# Editing a nanobody against a DUF2199 domain-containing protein

A surface that mixes nonpolar side chains with acidic and basic ones poses a chemical problem for any binder. Covering the nonpolar groups is favorable, but polar groups that lose their water need new partners, and both jobs must be done in the same pose. The site here is such a surface, built from the strands, loops and helices of a DUF2199 domain-containing protein from Bacteroidota. The binder is a nanobody of 115 residues.

The target sequence is: MKYLCSICGKEHEEWPAIAWTSPTSYNELTDVEKNTCGELSEDYCIIRYPDQTDYFIRAVLIQDVTDNCQNLDYGVWVSLSEKSFEDYRQRHNTHEDREATYFGYLNTIPPEYDFINGIKTNVVVSNGINRPEVIPHQSDQDQIPFIQDYFNGITTQEALNRIKQFDSK

The starting nanobody is: QVQLQESGGGLVQAGGSLRLSCAASGSIFEGNKATWYRQAPGKQREWVATMDTDGSLSYASSVEGRFTLSRDNAKNTVYLQMNSLKPEDTAVYYCNLWVNLLEYWGQGTQVTVSS

Every structure here is predicted, and every outcome comes from scoring the modelled interface rather than from measurement. Residues are numbered sequentially along each chain, not by an antibody scheme. Each mutant is compared with the parent, meaning the best design so far. The first parent is the starting nanobody, which cannot be placed on the target with confidence.

## N100Q

N100Q, in the binder's CDR3 loop, is inferior to the parent by the score. Glutamine keeps the amide of asparagine and carries it one methylene farther out. Neither design has a dependable pose, so contacts cannot explain the difference. N100 stays.

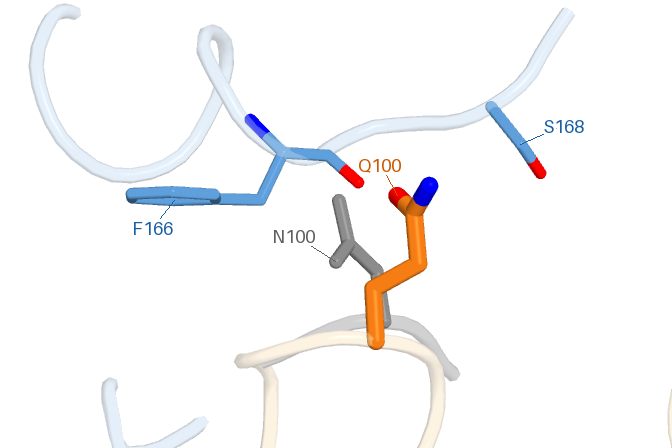
N100Q near target F166 and S168, with the old side chain in gray, the new one in orange and target residues in blue. These views use one predicted model apiece and draw its polar contacts as dashes; the text follows the consensus of the predictions, so the two can differ.

## L102K

The CDR3 edit L102K is predicted to be harmful. It exchanges a branched hydrocarbon for a long, flexible side chain with a positive charge. The binder's placement is uncertain before and after, so no particular interaction can be blamed, and the parent is unchanged.

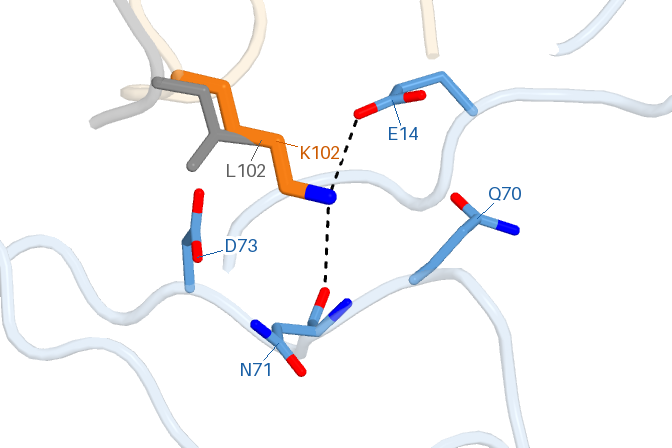
L102K with target E14, Q70, N71 and D73, the old binder laid onto the new pose.

## L102H

Histidine at the same position, L102H, is expected to reduce affinity. This mutant offers a polar ring in place of leucine, again without a trustworthy pose. Two polar replacements have now fallen short, which hints that the position prefers a nonpolar side chain. L102 is kept.

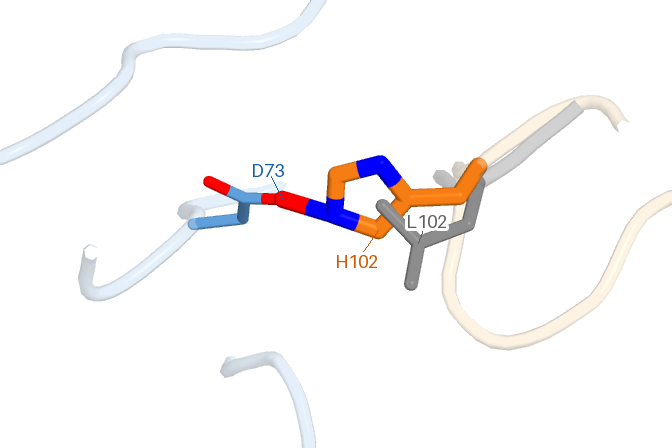
L102H with target D73, the old binder laid onto the new pose.

## N100Y

By the score, the CDR3 mutant N100Y is inferior. Tyrosine can still form a hydrogen bond, but from the far end of a large aromatic ring. The complex remains too uncertain to say why this matters, and the edit is dropped.

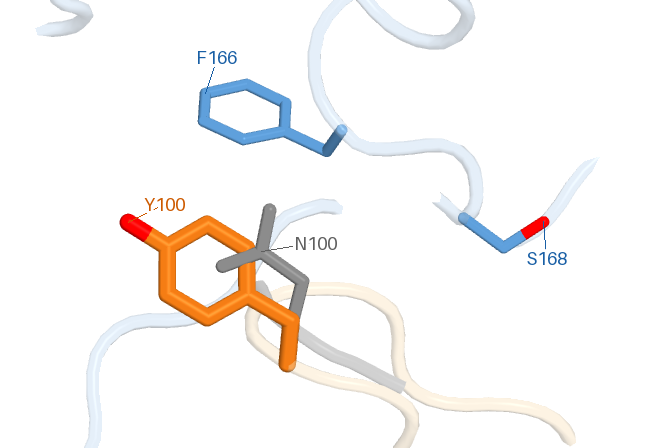
N100Y with target F166 and S168.

## L101M

L101M, also in CDR3, is expected to enhance affinity, and this mutant becomes the parent. Where the leucine version has no reliable placement, the methionine version settles onto the target. The backbone of M101 hydrogen-bonds to the backbone of target A19, while its side chain lies against target W20 and F166. Methionine is unbranched and flexible, and its polarizable sulfur suits aromatic neighbors, so it plausibly fits these rings better than leucine does.

The pose also lets us read the rest of CDR3. Binder E103 makes a backbone hydrogen bond with target A17, so the loop appears to run alongside a target strand. Binder N100, L102 and Y104 all touch the target too.

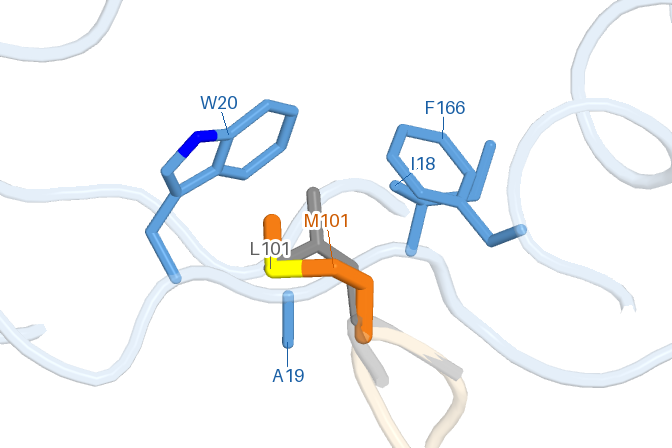
L101M with target I18, A19, W20 and F166.

## L102F

L102F is far inferior to the new parent by the score. Binder L102 nestles against P16 in a target loop and I163 and F166 in a target helix, and with phenylalanine the model loses its confident pose. Both side chains are hydrophobic, so shape is the likely issue: a broad, rigid ring may not fit where leucine does. The parent keeps L102.

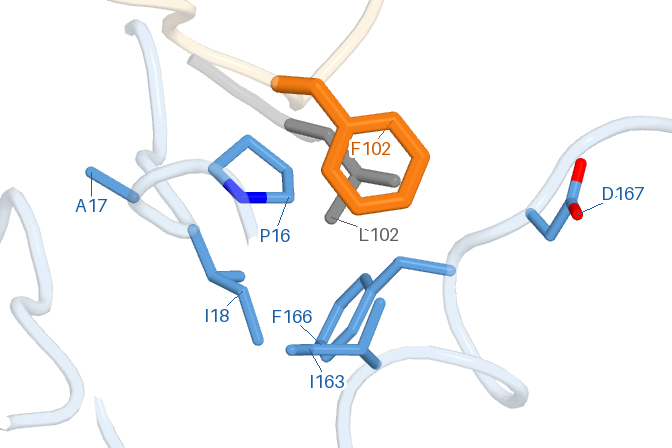
L102F with target P16, A17, I18, I163, F166 and D167.

## Y104I

The CDR3 edit Y104I is predicted to be very harmful. In the parent, Y104 rests on target P16, a familiar pairing in which proline's ring sits against an aromatic face. Isoleucine has no such face, which may be why the mutant cannot be placed reliably. Y104 stays.

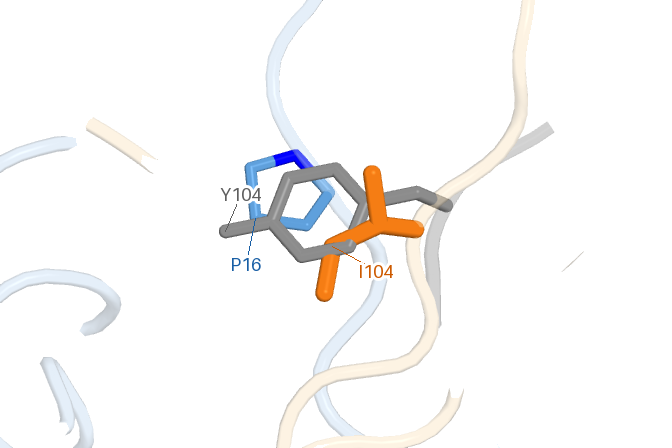
Y104I with target P16.

## Y104L

Leucine here, Y104L, is also expected to reduce affinity, though less severely than isoleucine. The pose that brings binder Y104 onto target P16 again becomes uncertain. With two aliphatic replacements falling short, hydrophobicity alone seems insufficient, and the tyrosine is retained, probably for the sake of its ring.

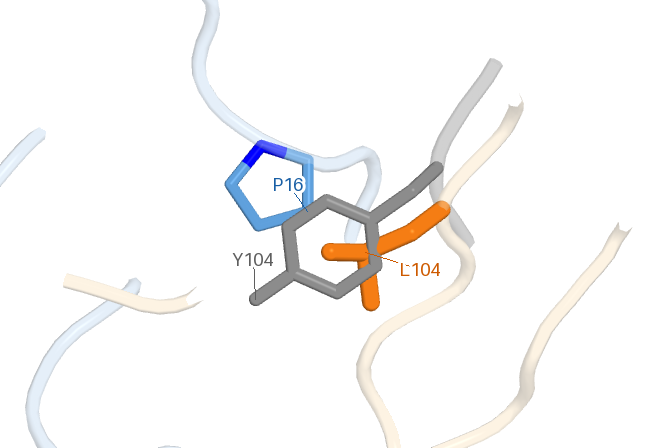
Y104L with target P16.

## E103W

E103W, in CDR3, is expected to reduce affinity sharply. In this parent, E103 pairs its backbone with target A17 and forms salt bridges with target R58 and R131. Tryptophan removes the negative charge and adds a bulky ring, and no dependable pose survives. Either change could be responsible. The edit is discarded.

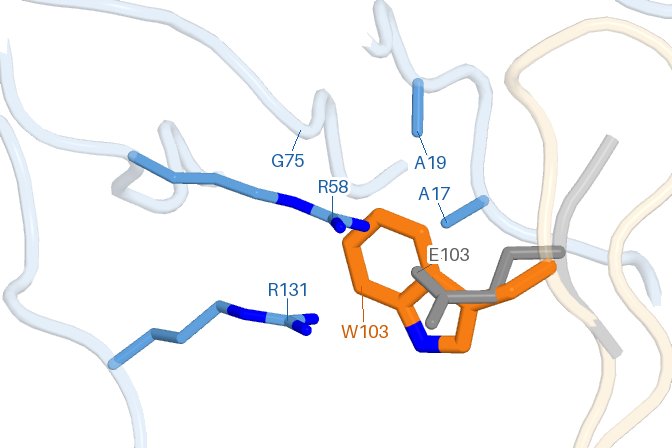
E103W with target A17, A19, R58, G75 and R131, the mutant laid onto the parent's pose.

## M101V

The mutant M101V is inferior by the score. Valine could in principle make the same backbone hydrogen bond with target A19, but it is short and branched and probably cannot cover target W20 and F166 as methionine does. The placement turns uncertain, as it is with leucine here. M101 remains.

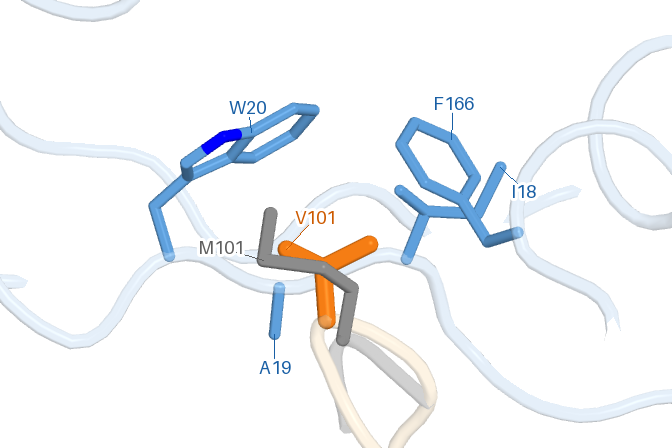
M101V with target I18, A19, W20 and F166.

## L102Y

A large loss of affinity is predicted for L102Y. Like phenylalanine, tyrosine leaves the binder without a reliable pose, in place of leucine's contacts with target P16, I163 and F166. Adding a hydroxyl does not rescue the ring, which supports the idea that this spot is too confined for an aromatic side chain. L102 stays.

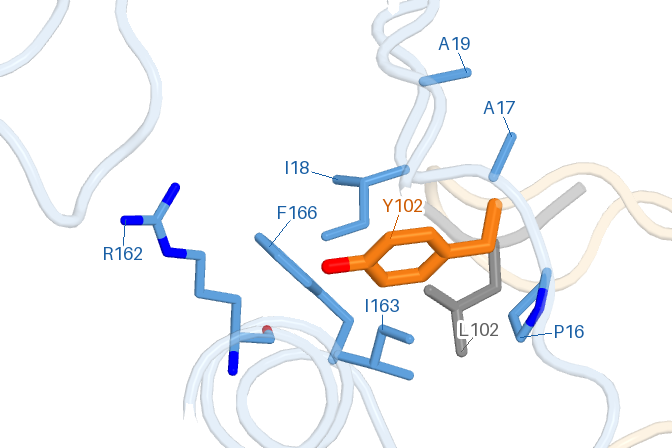
L102Y with target P16, A17, I18, A19, R162, I163 and F166, the mutant laid onto the parent's pose.

## N100V

N100V is predicted to be harmful. The parent now shows what binder N100 can do: it hydrogen-bonds to the backbone of target F166. Valine's side chain cannot make that bond, and the pose loses its certainty. Glutamine and tyrosine fell short on the starting design despite having polar groups, so the position may need a hydrogen-bonding group at just asparagine's reach. N100 is kept.

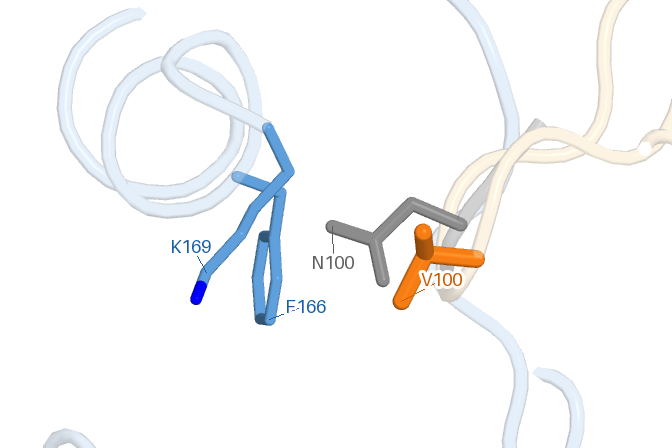
N100V with target F166 and K169.

## E103G

By the score, E103G is far inferior to the parent. Glycine removes the side chain that pairs with target R58 and R131. It also loosens the backbone, which may weaken the hydrogen bond to target A17. The mutant has no dependable pose, and since glycine adds no bulk, crowding cannot be the whole story at this position. E103 stays.

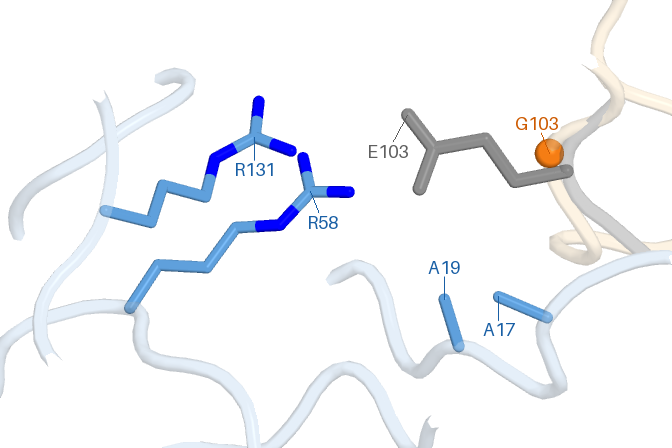
E103G with target A17, A19, R58 and R131, the mutant laid onto the parent's pose.

## W98I

W98I, in CDR3, is expected to enhance affinity greatly and is carried forward as the parent. Binder W98 lies against target A19, T21 and R58, whereas isoleucine only grazes them. New interactions appear elsewhere: K33 in the binder's CDR1 forms a salt bridge with target E42, and framework Y37 hydrogen-bonds to target R131. K33 also comes close to target R58, a potentially unfavorable meeting of positive charges.

A reasonable inference is that the large indole holds the two proteins slightly apart, and that a smaller side chain lets other parts of the nanobody close in. A residue can make contacts of its own and still cost the interface as a whole.

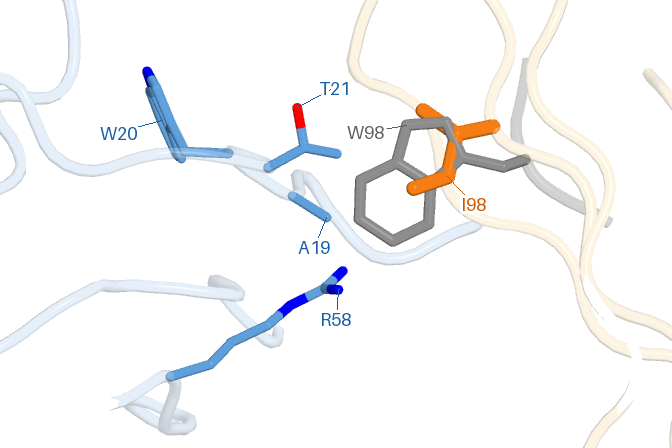
W98I with target A19, W20, T21 and R58.

## L102I

L102I is predicted to be strongly harmful. The binder keeps a pose, and isoleucine still touches target P16 and F166, but it trades the contact with I163 for one with I18. The two side chains are isomers, with isoleucine branching nearer the backbone. Leucine's more distant fork probably reaches the target helix better. Taken with the other replacements, this points to a need for leucine's particular shape, and L102 is retained.

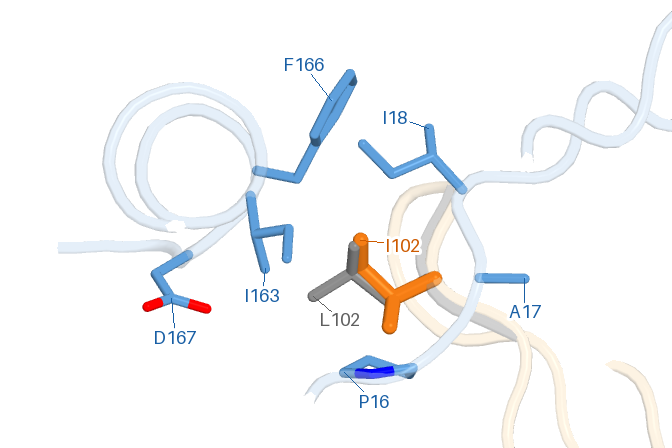
L102I with target P16, A17, I18, I163, F166 and D167.

## T50P

The CDR2 mutant T50P is superior by the score and becomes the parent. Binder T50 hydrogen-bonds to target E42, while proline simply packs against that residue. Elsewhere, binder K33 no longer sits near the like charge of target R58, and binder E103 loses its salt bridge with target R131.

Giving up two polar interactions for a predicted gain is not well explained by the contacts. Relief of the charge repulsion may contribute, as may proline's stiffening of the backbone.

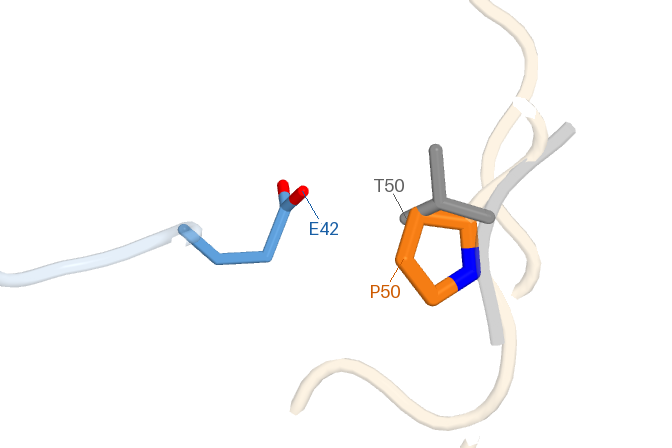
T50P with target E42.

## E103T

E103T is expected to reduce affinity substantially. In this parent, binder E103 hydrogen-bonds through its backbone to target A17 and packs against A19, with no salt bridge. Threonine keeps the backbone bond, but its side chain lies on A17 instead. The binder also shifts elsewhere: Q1 touches target M1, and framework Q44 exchanges its hydrogen bond with target R98 for a backbone one with G128.

Lost salt bridges cannot explain this result. Glutamate's long, slender shape, perhaps together with its general attraction to the target's arginines, may be what threonine, glycine and tryptophan all fail to supply. The edit is not kept.

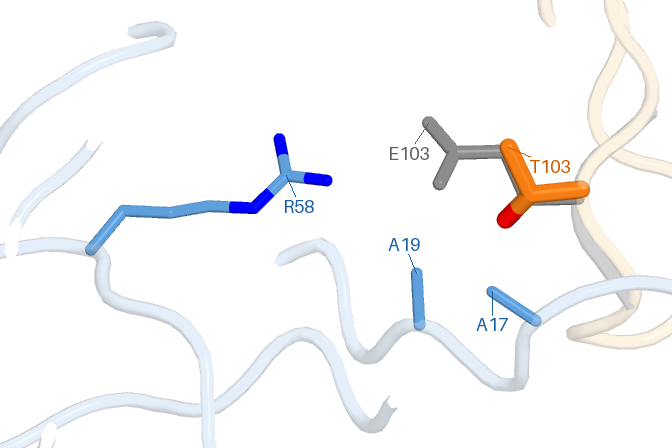
E103T with target A17, A19 and R58.

## The resulting design

The best design combines L101M, W98I and T50P. It is far superior to the start by the score, and its interface is predicted with confidence.

Its sequence is: QVQLQESGGGLVQAGGSLRLSCAASGSIFEGNKATWYRQAPGKQREWVAPMDTDGSLSYASSVEGRFTLSRDNAKNTVYLQMNSLKPEDTAVYYCNLIVNMLEYWGQGTQVTVSS

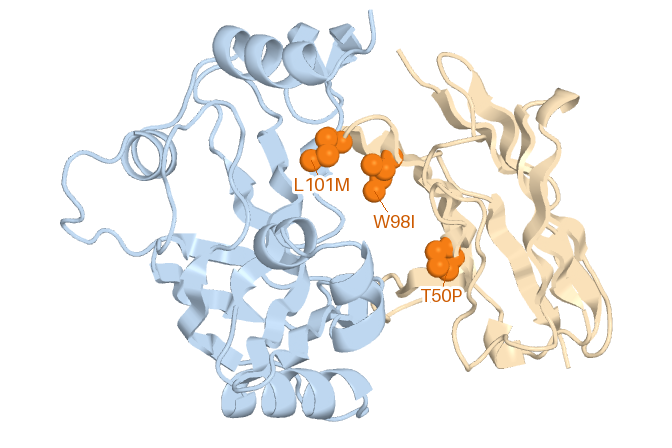
The final complex, with the target in pale blue, the binder in pale orange and the side chains that differ from the start as orange spheres.

## What this target wants from a binder

The predictions favor a CDR3 that lies along a target strand, with binder positions 101 and 103 hydrogen-bonding to the backbone of target A19 and A17. Along this stretch, the binder does best with asparagine at 100 to reach the backbone of target F166, flexible methionine at 101 against W20 and F166, and leucine at 102 against P16, I163 and F166. Glutamate is preferred at 103, lying on target A19, and tyrosine at 104, covering P16.

Around this core, the models favor isoleucine over tryptophan at binder position 98 and proline over threonine at 50. Binder K33, W47 and P50 gather around target E42, and binder Y37, Q44 and W47 hydrogen-bond to target R131, R98 and D43, respectively. K33 and these framework residues are never edited, so their importance is inferred from contacts alone.

The predictions argue against a bulky ring at binder position 98, a longer or nonpolar side chain at 100, and branched ones at 101. They also disfavor aromatic, polar or beta-branched residues at 102, the loss of glutamate at 103, and aliphatic replacements at 104. At this site, the shape of a nonpolar side chain appears to matter as much as its hydrophobicity.